User: The target is a ribosomal protein L7Ae family protein from Clostridia.

Target sequence: MKPDKVLSLLGLSKKAGKIESGNFCVEKAVKAGKAYLVLIANDASANTKKDIENMCSYYEVPWKFYGDKDSLGTAIGNEYRVCVALTDEGFAKAIEKLL

Starting nanobody, numbered sequentially: EVQLVESGGGLVKPGGSLRLSCAASGFTFSDYILAWFRQAPGKEREFVSAILIDGSTLYADSVKGRFTISRDNAKNSLYLQMNSLRAEDTAVYYCAAELFPYGQASSAYWGQGTLVTVSS

All structures and binding changes here are a model's predictions, not measurements.

Good or bad for binding: Y102P?

Model: Neither, by prediction. In the binder's CDR3, Tyr102 only grazes target Met1. Proline rests against that residue, and binder Phe100 picks up target Ser8, but with no clear benefit. The starting design remains the reference.

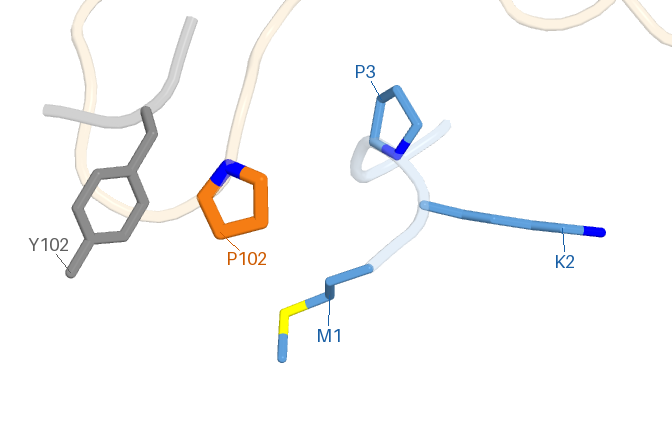
Y102P near target Met1, Lys2 and Pro3, with the old binder overlaid on the new pose, the old side chain gray, the new one orange and target residues blue. Here and below, any dashes link polar atoms that lie close in one sampled model; the text goes by what most predictions agree on, which may be fewer bonds.

User: Would the F100Y, P101V, S106L mutant be a stronger or a weaker candidate?

Model: Stronger, the model suggests, so it becomes the reference. In CDR3, Tyr100 keeps phenylalanine's contacts with target Leu7, Thr74 and Ala75, reaches Ser71, and adds a hydrogen bond to Thr74 and backbone hydrogen bonds with Asp4 and Ser8. Val101 meets the target's first residues, where proline had no lasting contact, and binder Tyr102 now bonds to target Lys2 and Asp4. These gains may outweigh the loss of Ser106's hydrogen bonds to target Lys15, Thr74 and Ala75, though no single substitution can be credited.

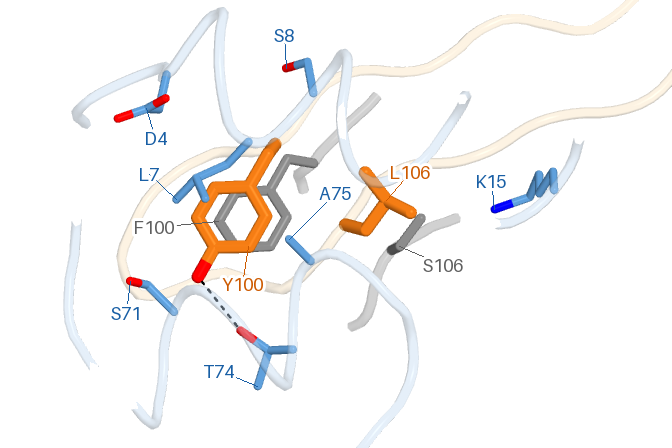
F100Y and S106L among target Asp4, Leu7, Ser8, Lys15, Thr74 and Ala75.

User: Is A108T predicted to strengthen or weaken binding?

Model: Predicted to strengthen it. Ala108 in CDR3 hardly reaches target Lys15, whereas threonine lies against it and forms a hydrogen bond. A hydroxyl probably suits the lysine's charged tip better than a lone methyl does. Binder Leu106 also settles against target Gly11. This mutant is the new reference.

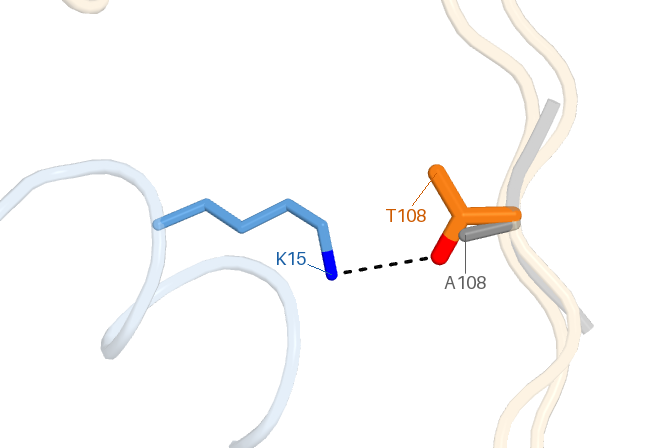
A108T beside target Lys15.

User: L52W: keep or toss, binding-wise?

Model: Toss; predicted binding worsens sharply. Leu52 in CDR2 sits against target Leu9. Tryptophan keeps that contact, touches Lys5 and hydrogen-bonds to Ser8, but the pose shifts and binder Ile33 loses target Ser8 and Leu9. The large ring seems to fit only by displacing its neighbours.

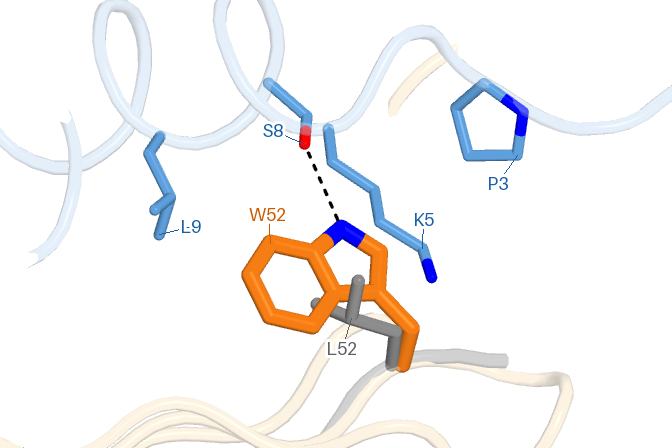
L52W near target Lys5, Ser8 and Leu9, with the old binder overlaid on the new pose.

User: Explain briefly how Y100L, V101F and Y102H together change binding.

Model: They severely erode predicted binding. Leu100 leaves tyrosine's site at target Leu7, Thr74 and Ala75 for Pro3 and Lys5. Phe101 takes over the backbone bonds with target Asp4 and Ser8, and His102 touches only Met1, losing the bonds to Lys2 and Asp4. CDR3 appears to slip by one residue.

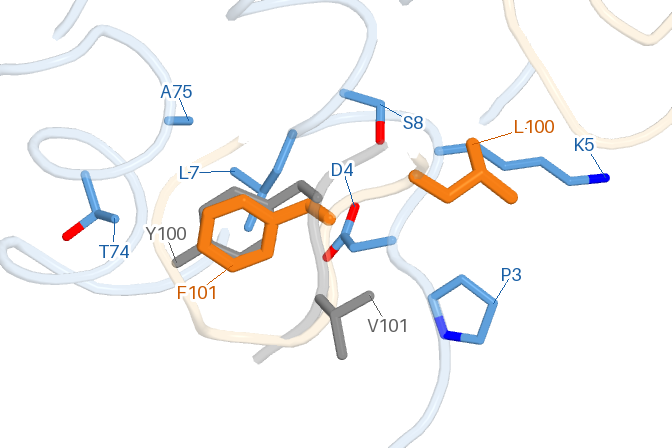
Y100L and V101F near target Pro3, Asp4, Lys5, Leu7 and Ser8.

User: Characterise the effect of E98Y, L106Y and T108E on binding.

Model: Unfavourable: modelled binding suffers. Tyr98 in CDR3 still covers target Gly11, Leu12 and Lys15, while the salt bridge to Lys15 passes from binder Glu98 to Glu108. Tyr106 adds hydrogen bonds to the target backbone at Ser8 and Leu12, but binder Tyr100 loses its bond to target Thr74. The added bulk may disturb the loop, though the cause is not isolated.

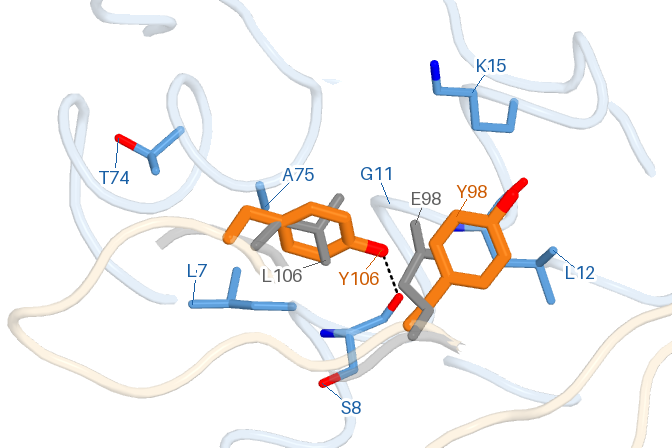
L106Y and E98Y near target Ser8, Gly11, Leu12, Lys15 and Ala75.

User: Good or bad for binding: T28A, E98F and Y102P?

Model: Neither good nor bad in the model, so the reference stands. Position 28 in CDR1 stays off the target. Phe98 lies against target Leu12 and Lys15 without glutamate's salt bridge, and Pro102 touches target Asp4 without tyrosine's hydrogen bonds. The contacts do not explain why these losses are tolerated.

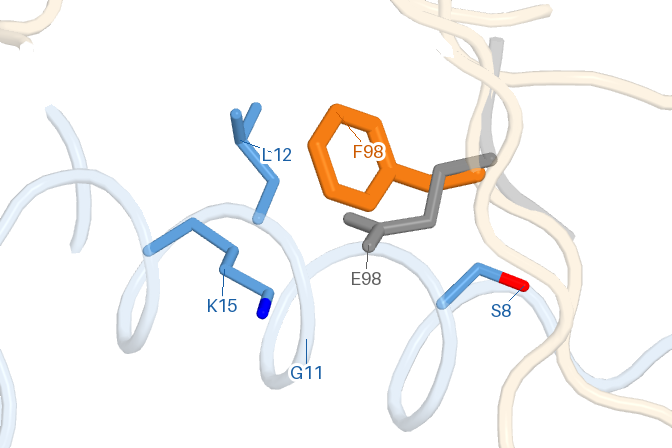
E98F beside target Ser8, Gly11, Leu12 and Lys15.

User: Would the L58H mutant be a stronger or a weaker candidate?

Model: Much weaker, by prediction. Leu58 in CDR2 rests on target Gly90 and Phe91. Histidine loses Phe91 and only brushes Gly90 and Ala94, suggesting that a polar ring is a poor match for this hydrophobic patch.

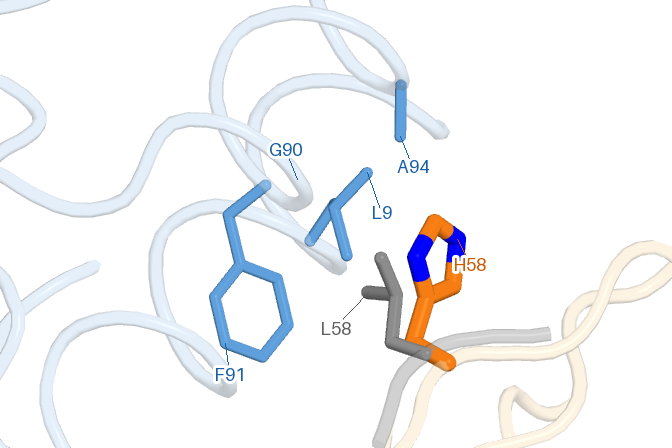
L58H near target Leu9, Gly90, Phe91 and Ala94.

User: Is L58Y predicted to strengthen or weaken binding?

Model: Predicted to weaken it greatly. Tyrosine also loses target Phe91 and scarcely meets Gly90. It has ample nonpolar surface, so shape probably matters too: branched leucine seems to fit where flat rings do not.

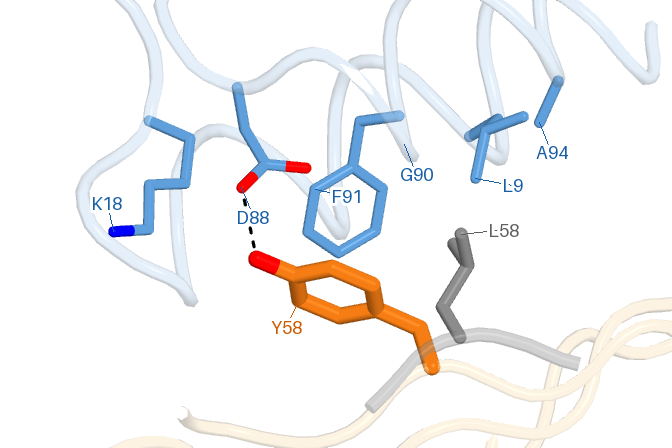
L58Y near target Asp88, Gly90, Phe91 and Ala94.

User: Y100R: keep or toss?

Model: Toss; computed binding falls steeply. Arginine preserves the backbone bonds with target Asp4 and Ser8 and still touches Leu7, but gives up Ser71, Thr74 and Ala75. This single substitution suggests that backbone bonding is not enough, and that a flexible, charged chain cannot replace the ring spanning these two target helices.

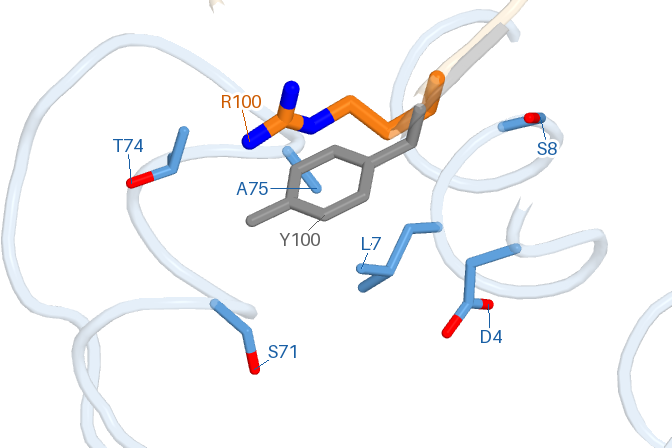
Y100R among target Asp4, Leu7, Ser8, Ser71, Thr74 and Ala75.

User: How does I33Y change binding?

Model: It erodes predicted binding heavily. Ile33 in CDR1 sits on target Ser8 and Leu9. Tyrosine keeps both and adds a hydrogen bond to the Lys5 backbone, yet binder Val101, Tyr102 and Leu106 each lose a contact. The larger side chain may nudge CDR3 out of place.

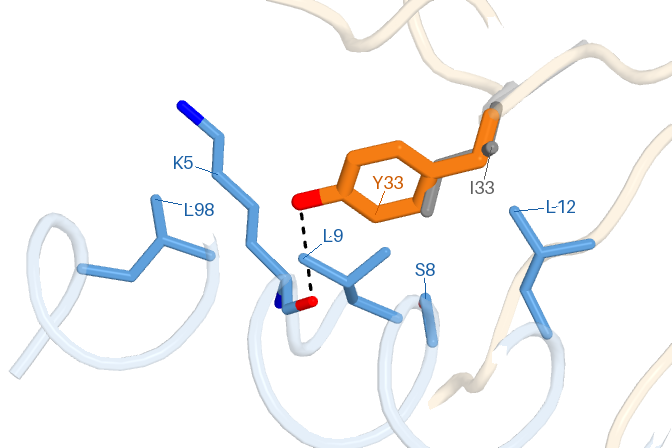
I33Y near target Lys5, Ser8, Leu9 and Leu12.

User: Characterise the effect of I33L, L52P and Y100L.

Model: Very unfavourable: expected binding suffers badly. Leu33 and Pro52 both let go of target Leu9, meeting Leu12 and Lys5 respectively. Leu100 retains only target Leu7 and Ser8, without tyrosine's hydrogen bonds. Either uncovering Leu9 or removing the ring could account for the drop.

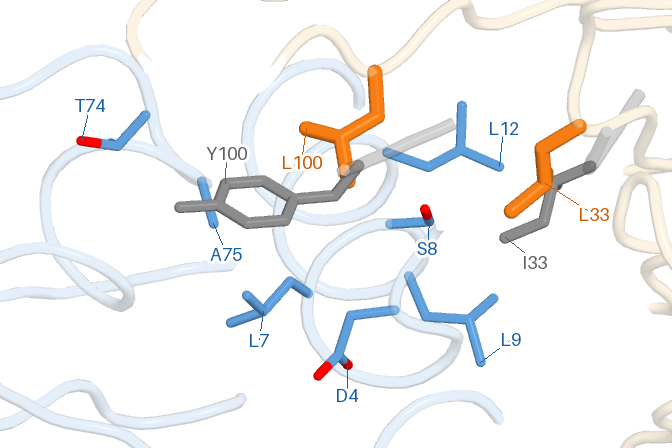
Y100L and I33L near target Leu7, Ser8, Leu9, Leu12 and Thr74.

User: Good or bad for binding: I53L?

Model: Neither, as modelled. Both isomers lie against target Lys5, so this CDR2 position seems indifferent to where the side chain branches. The reference keeps Ile53.

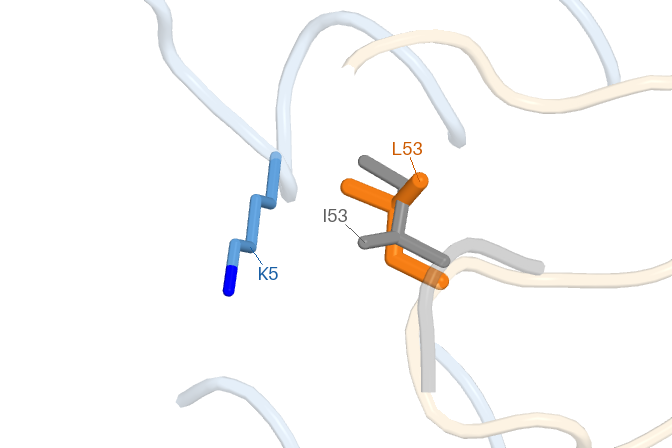
I53L beside target Lys5.

User: Would the V101I, L106R, T108A mutant be a stronger or a weaker candidate?

Model: Far weaker, the model suggests. Ile101 keeps target Met1 but loses Pro3. Arg106 hydrogen-bonds to the target backbone at Gly11 and Ala75, but brings positive charge close to Lys15, while Ala108 gives up threonine's bond to that lysine. Repulsion and lost bonding are plausible causes that cannot be separated here.

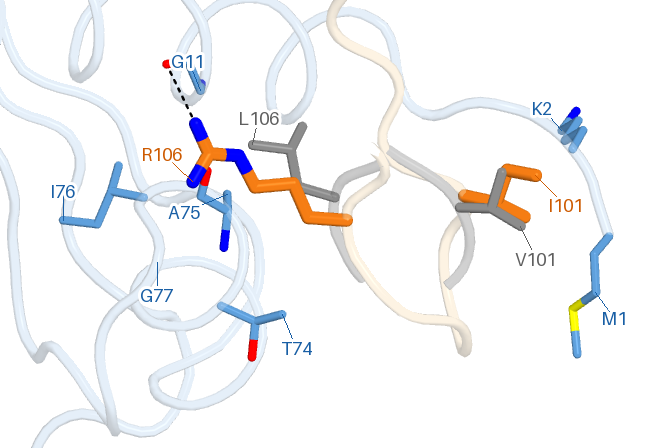
L106R and V101I near target Met1, Lys2, Gly11, Thr74 and Ala75.

User: Is the E98F, S107I, T108E mutant predicted to strengthen or weaken binding?

Model: Predicted to strengthen it, and it becomes the reference. Phe98 lays a nonpolar ring against target Leu12 and Lys15. Glu108 replaces threonine's hydrogen bond with the salt bridge to Lys15 that Glu98 supplied. Ile107, like the serine before it, has no lasting target contact, while binder Ala105 gains target Thr74. Having one residue pack and another pair with the charge may help, but the gain belongs to all three substitutions together.

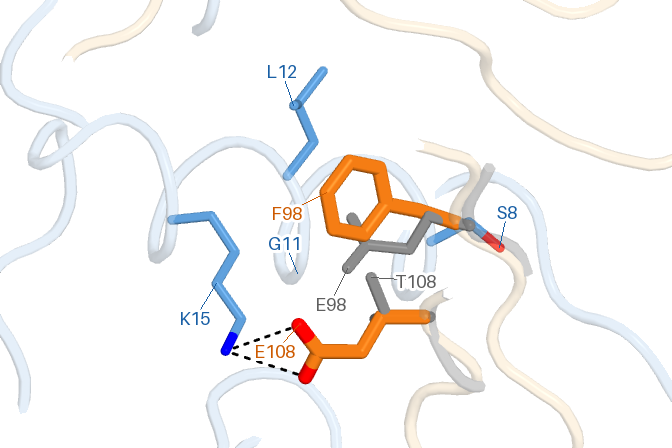
E98F and T108E beside target Ser8, Gly11, Leu12 and Lys15.

User: F98E, Y100F and Y102P: keep or toss?

Model: Toss; predicted binding worsens greatly. Glu98 regains its salt bridge to target Lys15, but Phe100 loses target Ser71 and the hydrogen bond to Thr74, and Pro102 loses the bonds to target Lys2 and Asp4. Since Y102P was tolerated earlier, the cost may come from the combination, the missing hydroxyl at 100, or having glutamates at both 98 and 108.

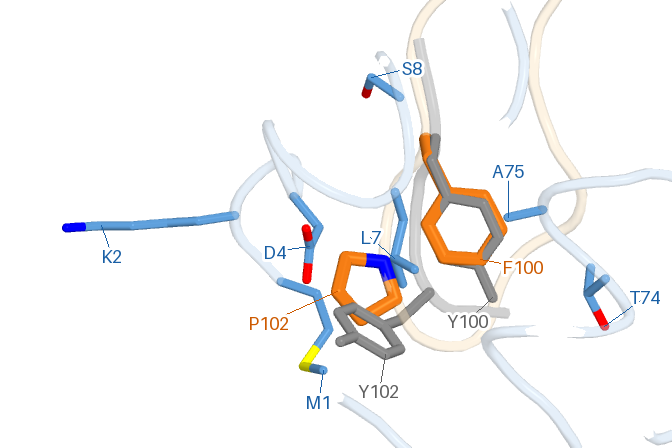
Y100F and Y102P near target Lys2, Asp4, Leu7, Ser8 and Thr74.

User: Explain briefly how L58E changes binding.

Model: It erodes computed binding. Glutamate keeps leucine's contacts with target Gly90 and Phe91 but comes close to Asp88. Repulsion between the acids, and a charge against a nonpolar patch, are likely costs.

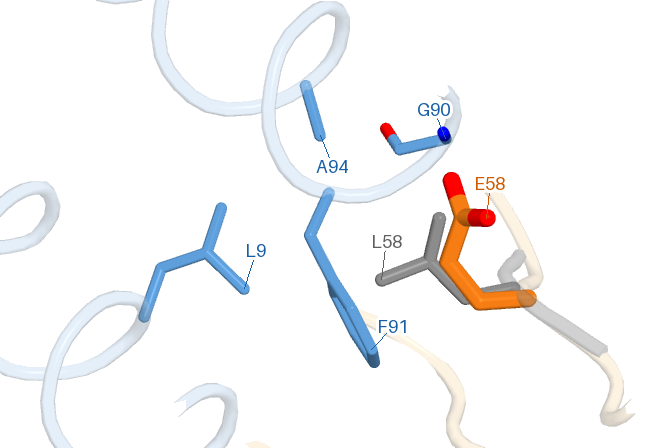
L58E near target Leu9, Gly90, Phe91 and Ala94.

User: Characterise the effect of V101I.

Model: Neutral: predicted binding is essentially unaltered. Isoleucine keeps valine's contact with target Met1 and reaches Pro3, but extra packing on this terminal loop seems to add little. The reference keeps Val101.

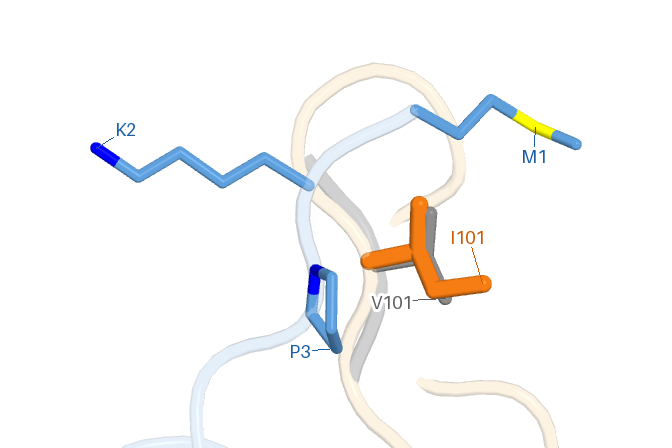
V101I beside target Met1, Lys2 and Pro3.

User: Which design comes out best overall?

Model: The one carrying E98F, F100Y, P101V, S106L, S107I and A108E relative to the start, all in CDR3. Its predicted binding is far better than the starting nanobody's, and its interface is modelled with confidence.

Final sequence: EVQLVESGGGLVKPGGSLRLSCAASGFTFSDYILAWFRQAPGKEREFVSAILIDGSTLYADSVKGRFTISRDNAKNSLYLQMNSLRAEDTAVYYCAAFLYVYGQALIEYWGQGTLVTVSS

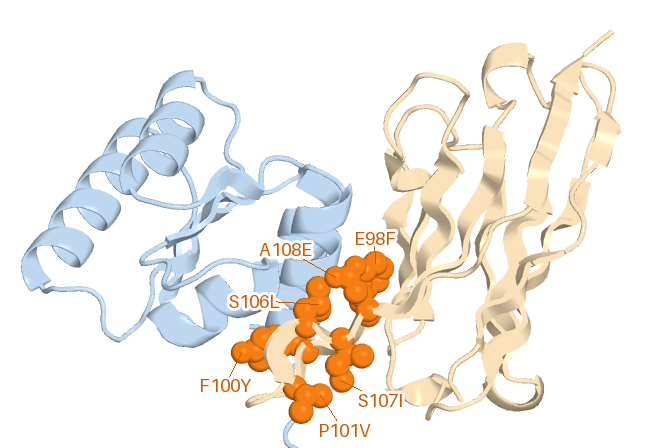
The final complex, with the target pale blue, the binder pale orange and side chains that differ from the start as orange spheres.

User: What does this target want from a binder?

Model: The predictions favour tyrosine at binder position 100, spanning target Leu7, Ser8, Thr74 and Ala75 and hydrogen-bonding to Thr74. They also favour a polar or acidic partner for target Lys15 at position 108; the best combination has Glu108 there and Phe98 over target Leu12. Medium-sized aliphatic side chains suit the other patches, with binder Ile33 and Leu52 on target Leu9, and binder Leu58 on target Gly90 and Phe91. Binder framework residues Phe37 and Phe47, never varied, also cover target Leu12. Binder positions 53 and 101 accept conservative swaps, while 102 takes proline in some settings.

The predictions argue against bulky rings at binder positions 33 and 52, rings or negative charge at 58, and arginine at 100. Leucine at 100 and arginine at 106 are also suspect, though seen only in combinations. A new hydrogen bond is not expected to pay off if it disrupts the packing around it.